# An antibody interface on a bacterial lactoylglutathione lyase

The antibody covers a surface of β-strands and adjoining loops on its target, a bacterial protein predicted to be a lactoylglutathione lyase. Aromatic rings and methionines lie among small polar and acidic side chains there. Every structure and binding change described here comes from computation, and none has been measured.

Target sequence: MQLGAFSISLSVKDLKASQSFYEALGFITMGDYSDQGWMMLKNGDTIIGLFKGMFEGNMLTFNPGWDQNAQNLDDFDDVRVIQNHLKKAGIELSEEADPDSKGPAHITLKDPDGNVILIDQHRS

Starting antibody Fv: VH: QVQLVQSGAEVKKPGASVKVSCKAFGYSSIRAFVHWVRQAPGQGLEWVGWIFSLNGKTNYAQKFQGRVTMTRDTSISTAYMELSRLRSDDTAVYYCARLDYFPIASPIWGQGTMVTVSS VL: DIQMTQSPSSVSASVGDRVTIACRASESIGSALNWYQQRPGKAPQLLIYAASRLASGVPSRFSGSGSGTDFTLTINSLQPEDFATYYCQQTYDSPSTFGGGTKLEIK

Folding the sequences together gives this model.
């Protein structure tokens, strides 16, 4: 089962302060949309999203069908296929995709310790 | 391909309201910002505000506070901008533009909606 | 609000020329600056984001540079399709603001 691209979405209180911190760790700003309350930082294949005021807590984010440069993979597991597999394994989802839908969709779930996981498909 | 299709041109009198729609085709992510940007004839671009599709949070330019309302209906992948108490200097093409927070891709723009305010 | 000042307001150039367009912010915006191209009757299209990063599908003859308050868009070897109006936009603080535009005309 392939989950696609990976990033961590961090909920922060001060985008500029957090940006400076991660830049000191060698991250570079790949997109700065501080006016919308977010930005994306990258260090090699490590991707961090900083978000102010959009959600509580931090989350692991996967993008089915994309590599770490958001390029389409030739073969991938659709988020609805991933959803069915997780449900068959007895895992409860917090938000579900419409099983009759196609293309972009998302699901959310929590691990046993309450860490939030977002699986967010942006392609067909 | 993802496409944004806006509602058609509107002609309004001063004091009226206008509601412009922006429907997404081929892409229905609810974790996107929809920006509204206007351009008066022969003039530059002016940001009106944004709505975050997931939770409906909005942010408006102060110039439009109290006159603009942005909404969305996620079930039909459509964002709306309503501008009230129209004046002649609100005459402009109104664009929607959609930007997802990952990856940093080019924003997708609607075709624009001409709103003409005249007596 | 952060004011964005573009210069020049217009420029005439020939195919093959190198053109430089300047954008200045009224306060530091780091690298939170986009450049857009707008052809007559069309919606704007993103050229450059984060001051210097080329948007997908944009030819390499376009480049952006600068940080803080002073930014530059450079077009190397102008092509016929490059005659358009160019706008900078700061994405650092709300409200997002655009420069006044630079109209690039064929000589």

Antibody residues carry H: for the heavy chain or L: for the light chain, while target residues have no prefix. Numbering is sequential along each chain. Each variant is made from the parent, the best design so far, and compared with it.

## The heavy chain around Q36, W38 and H106

The first edit, H:F33S, removes a CDR-H1 ring that rests against Q36, W38 and M54. Computed binding stays about level, so the parent is kept. The serine hydrogen-bonds to Q36, and H:R31 gains hydrogen bonds to S9 and T61. These polar contacts may make up for the lost aromatic packing.

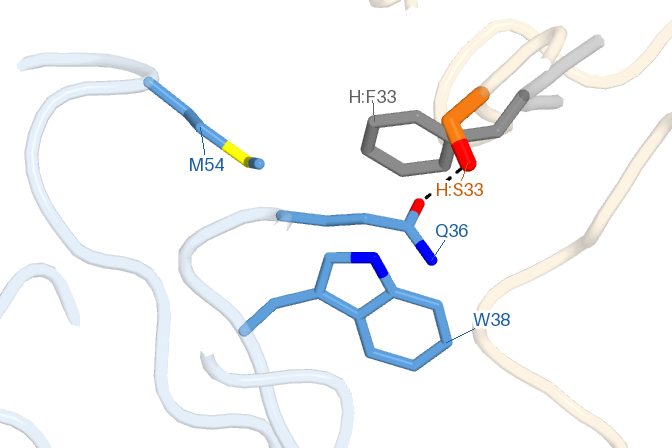
H:F33S beside Q36, W38 and M54, with the old side chain in gray, the new one in orange and target residues in blue. Each close-up shows one of several predicted models, with close polar atoms joined by dashes; a bond that most other predictions lack is treated as absent in the text.

The next variant pairs H:W50H in CDR-H2 with H:I104V in CDR-H3. The tryptophan touches Q36, and the isoleucine lies against G31, Y33, W38 and M40. The modelled interface is about as good as before, and neither edit is carried forward. Histidine still meets Q36, valine gives up only G31, and L:N34 gains a hydrogen bond to Y33. The smaller side chains apparently do most of the same work.

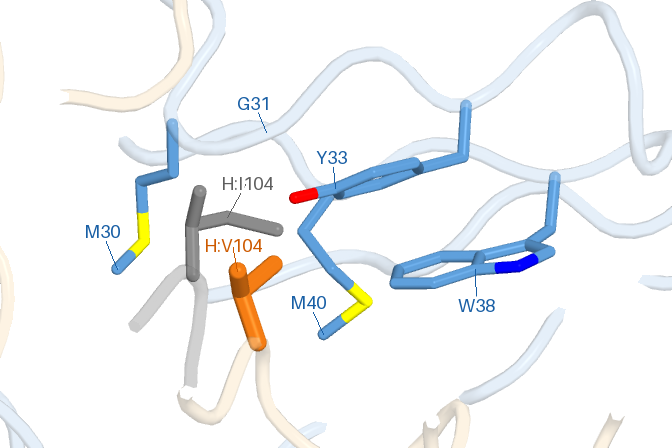
H:I104V among M30, G31, Y33, W38 and M40.

H:I30V shortens a CDR-H1 side chain that leans on the target's H106. The edit is computed to be neutral and is set aside. Valine makes no consistent contact with the target, which suggests that touching H106 contributes little in this parent.

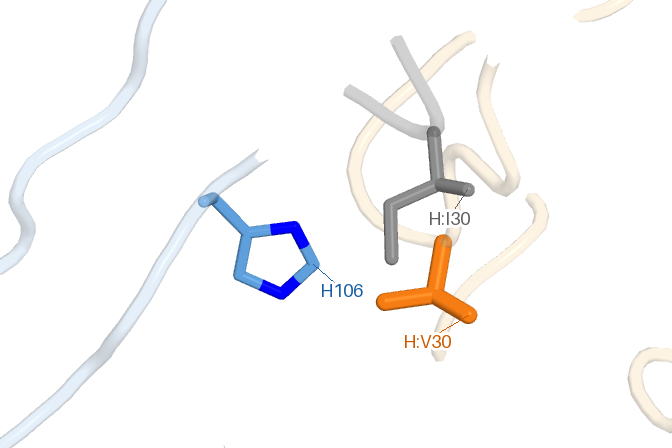
H:I30V with the target's H106.

## The base of CDR-L3 and the CDR-H1 and CDR-H2 loops

L:Q90Y puts an aromatic ring at the base of CDR-L3, where glutamine only grazes D35. Computed binding goes down sharply, and the parent stays. The variant cannot be placed on the target with confidence, so there are no contacts to explain the loss. One possibility is that a broad, rigid ring disturbs the loop from beneath.

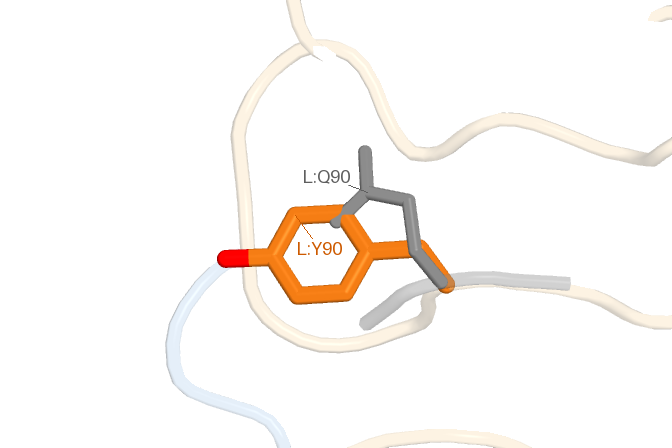
L:Q90Y, with the variant laid onto the parent's pose.

In CDR-H1, H:R31M replaces an arginine that lies against L118. The edit is predicted to strengthen binding, and this variant becomes the parent. Methionine keeps L118 and also reaches F51 and M59. Nearby, H:S29 gains packing and a hydrogen bond with H122, and H:I30 meets L118, while H:Y27 and H:D100 lose their packing against P104 and H122, respectively. A flexible, uncharged side chain probably suits this hydrophobic patch better than arginine, whose charge is costly to take out of water.

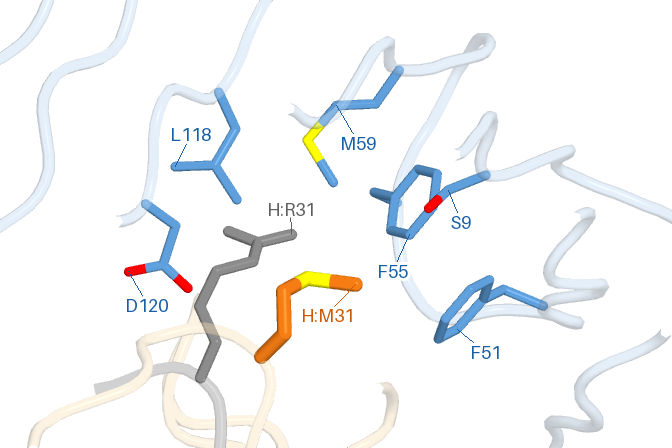
H:R31M with S9, F51, F55, M59, L118 and D120.

H:S29Q and H:K57E arrive together. The CDR-H1 serine sits against H122 and hydrogen-bonds to it and to D120, while the CDR-H2 lysine bonds to the backbone of G53. The modelled interface deteriorates, and both edits are dropped. Glutamine touches H122 without the serine's hydrogen bonds, glutamate only brushes G53, and L:R53 loses a bond to the T29 backbone. Lost hydrogen bonding is a likely cause, though the cost cannot be assigned to either edit alone.

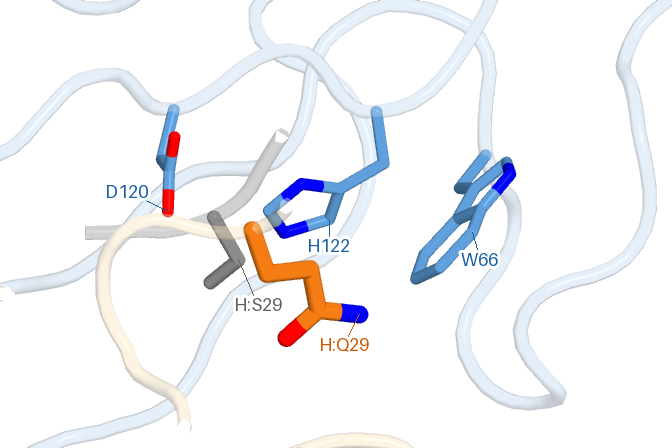
H:S29Q near W66, D120 and H122.

At the end of CDR-H1, H:H35T exchanges a histidine that both touches and hydrogen-bonds to Q36. Computed binding goes up, and the edit joins the parent. Threonine hardly reaches Q36, but H:Y101 gains a hydrogen bond to S7 and L:S96 settles against D35. The smaller residue may give neighboring loops room to fit the target, which would explain how surrendering a direct bond can pay.

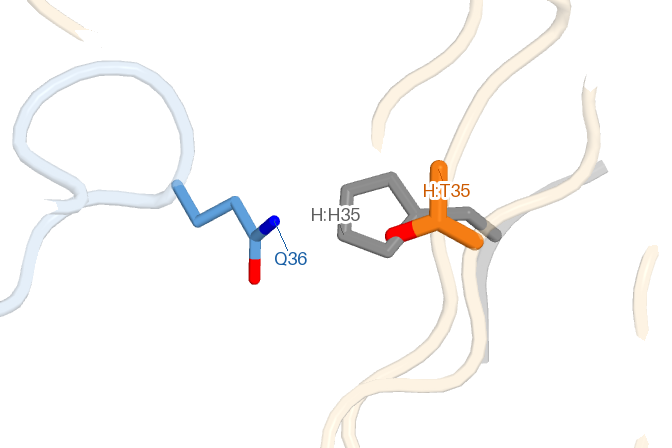
H:H35T beside Q36.

## CDR-H3 and the neighboring CDR-L2

H:A105S adds a hydroxyl to a CDR-H3 alanine in marginal contact with Y33. Predicted binding is essentially unchanged, so alanine stays. The serine finds no lasting partner on the target, and its added polarity seems to go unused.

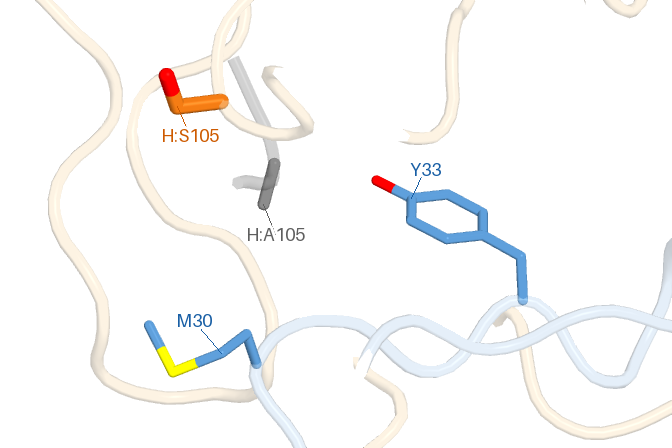
H:A105S near M30 and Y33.

In CDR-L2, L:R53L substitutes leucine for an arginine that rests on M30. This edit is computed to be unfavorable and is not kept. Leucine also rests on M30, so the contacts do not explain the result. Arginine's reach or its charge near the acidic D32 might matter. A hydrophobic neighbor alone is evidently a poor guide to whether an arginine can be replaced.

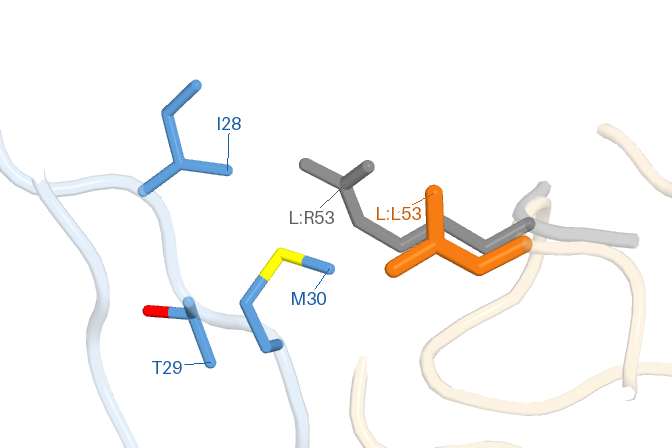
L:R53L alongside I28, T29 and M30.

H:P107I changes a proline at the base of CDR-H3 that has no regular contact with the target. The modelled interface improves, making this variant the parent. Isoleucine itself only skims Y33, but H:I104 gains packing against that ring and L:Y92 forms a backbone-to-backbone hydrogen bond with D35. Meanwhile, H:Y101 loses its bond to S7 and H:F102 leaves M40. The benefit is probably indirect, since replacing proline frees the backbone and may reseat the loop.

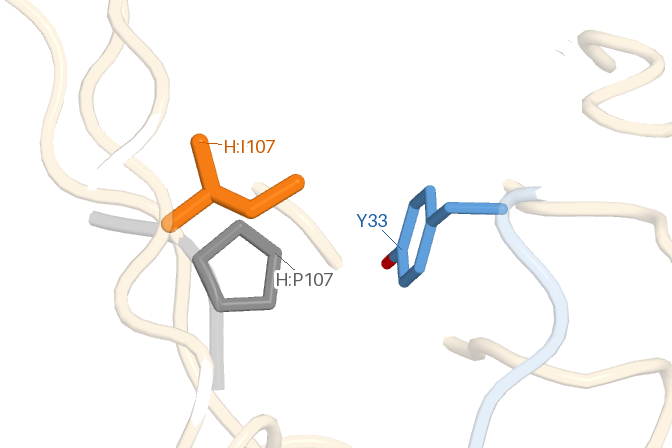
H:P107I with Y33.

Another variant combines H:L99Y and H:P103D, both in CDR-H3. The leucine contacts Y33 and W38, and the proline contacts W66 and A70. Together the edits are computed to be favorable, and both pass into the parent. Each new residue keeps its predecessor's partners. H:F52 and H:L54 now reach F55, and H:Y101 regains its bond to S7 while losing M40 and a bond to the G49 backbone. H:S29 also loses its bond to D120. Tyrosine may suit its aromatic neighbors, or losing proline may relax the loop, but neither edit is tested alone.

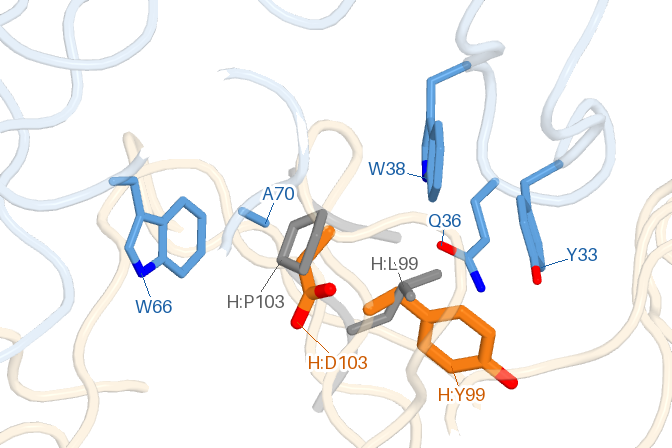
H:L99Y and H:P103D with Y33, Q36, W38, W66 and A70.

## CDR-L3 and its heavy-chain neighbors

L:Q90R returns to the glutamine at the fringe of D35. Computed binding holds steady, and the parent is retained. Arginine is just as peripheral. Elsewhere, H:W50 bonds to the D35 backbone, the backbone of L:D93 bonds to S34, and H:K57 meets M54, while H:Y99 loses W38. Because a long, flexible residue is tolerated here, tyrosine's difficulty more likely comes from shape than from size alone.

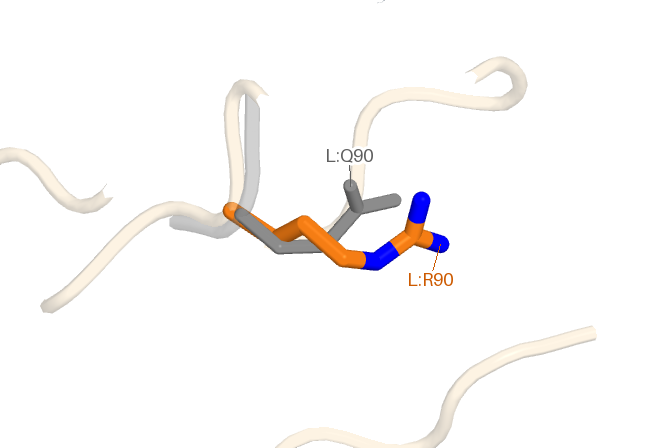
L:Q90R in close-up.

H:F102P is paired with L:T91L. The CDR-H3 phenylalanine spans A5, S7, I47, W66, Q68 and A70. The CDR-L3 threonine touches Y33, hydrogen-bonds to the D32 backbone and pairs its own backbone with those of S34 and D35. This variant is predicted to weaken binding greatly and is discarded. Proline reaches only N63 and W66. Leucine keeps the backbone pairing and touches Y33 and D35, but loses the bond to D32.

The changes spread to H:Y101, which recovers M40 and its G49 bond but loses a bond to S9. The H:I30 backbone lets go of D120, and H:F52 leaves F55. Losing the ring and losing the hydroxyl are both plausible causes, and their shares cannot be separated.

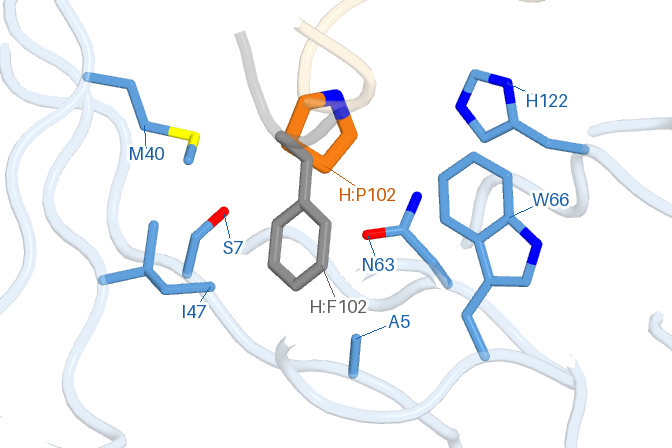
H:F102P amid A5, S7, M40, I47, N63, W66 and H122.

H:W50E places an acid in CDR-H2 where tryptophan now covers Q36 and M54. Computed binding goes down, so tryptophan remains. Glutamate keeps only Q36. Although H:S29 regains its bond to D120, packing is lost between H:F52 and F55, H:Y99 and W38, and L:S96 and D35. Histidine is tolerated here in the earlier paired variant, so this position may prefer a ring or disfavor a negative charge near D35.

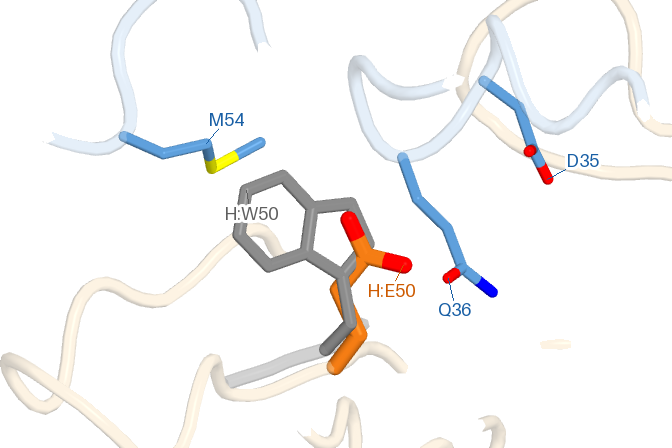
H:W50E beside D35, Q36 and M54.

L:D93N removes the charge from a CDR-L3 aspartate in glancing contact with D35. The modelled interface neither improves nor deteriorates appreciably, and the parent stands. Asparagine remains at the margin, while H:K57 gains contact with M54. Any repulsion between the aspartates is probably too weak to matter.

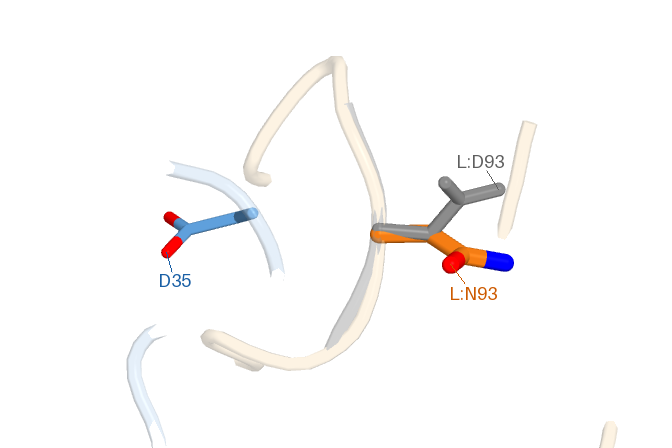
L:D93N near D35.

## The interface as a whole

The best design carries H:R31M, H:H35T, H:L99Y, H:P103D and H:P107I, with the light chain unchanged. Its computed binding is far better than that of the starting antibody, and its interface is predicted with confidence.

Final antibody Fv: VH: QVQLVQSGAEVKKPGASVKVSCKAFGYSSIMAFVTWVRQAPGQGLEWVGWIFSLNGKTNYAQKFQGRVTMTRDTSISTAYMELSRLRSDDTAVYYCARYDYFDIASIIWGQGTMVTVSS VL: DIQMTQSPSSVSASVGDRVTIACRASESIGSALNWYQQRPGKAPQLLIYAASRLASGVPSRFSGSGSGTDFTLTINSLQPEDFATYYCQQTYDSPSTFGGGTKLEIK

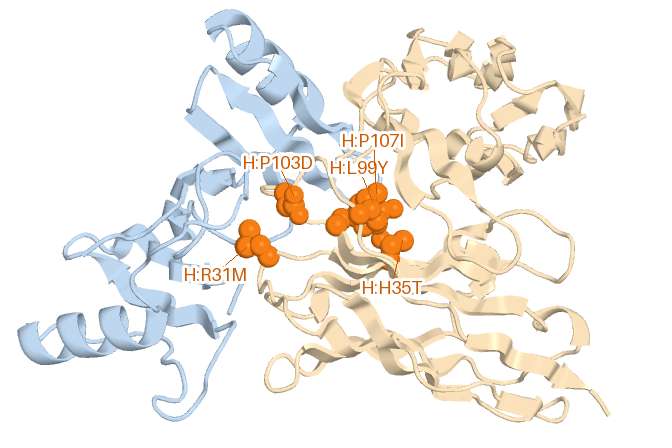
The final complex, with the target in pale blue, the antibody in pale orange and side chains that differ from the start as orange spheres.

The predictions favor hydrophobic and aromatic side chains over the target's strands. Methionine at H:31 covers F51, M59 and L118. In CDR-H3, H:Y99 and H:I104 meet Y33 and W38, H:Y101 combines ring packing with hydrogen bonds to S7 and S9, and H:F102 stretches from A5 and I47 to W66. Behind these contacts, the preferred residues are a small threonine at H:35, which bonds to Q36 in the final model, and isoleucine in place of proline at H:107. Tyrosine at H:99 and aspartate at H:103 are supported only as a pair.

Around that core, the predictions favor keeping a ring at H:50, arginine at L:53, serine at H:29 beside H122, and the hydrogen bonds that H:K57 and L:T91 make to the target's backbone. H:30, H:33, H:104, H:105 and L:93 tolerate the replacements tried without a predicted gain. The changes to avoid are tyrosine at L:90, glutamate at H:50, leucine at L:53, H:S29Q combined with H:K57E, and H:F102P combined with L:T91L.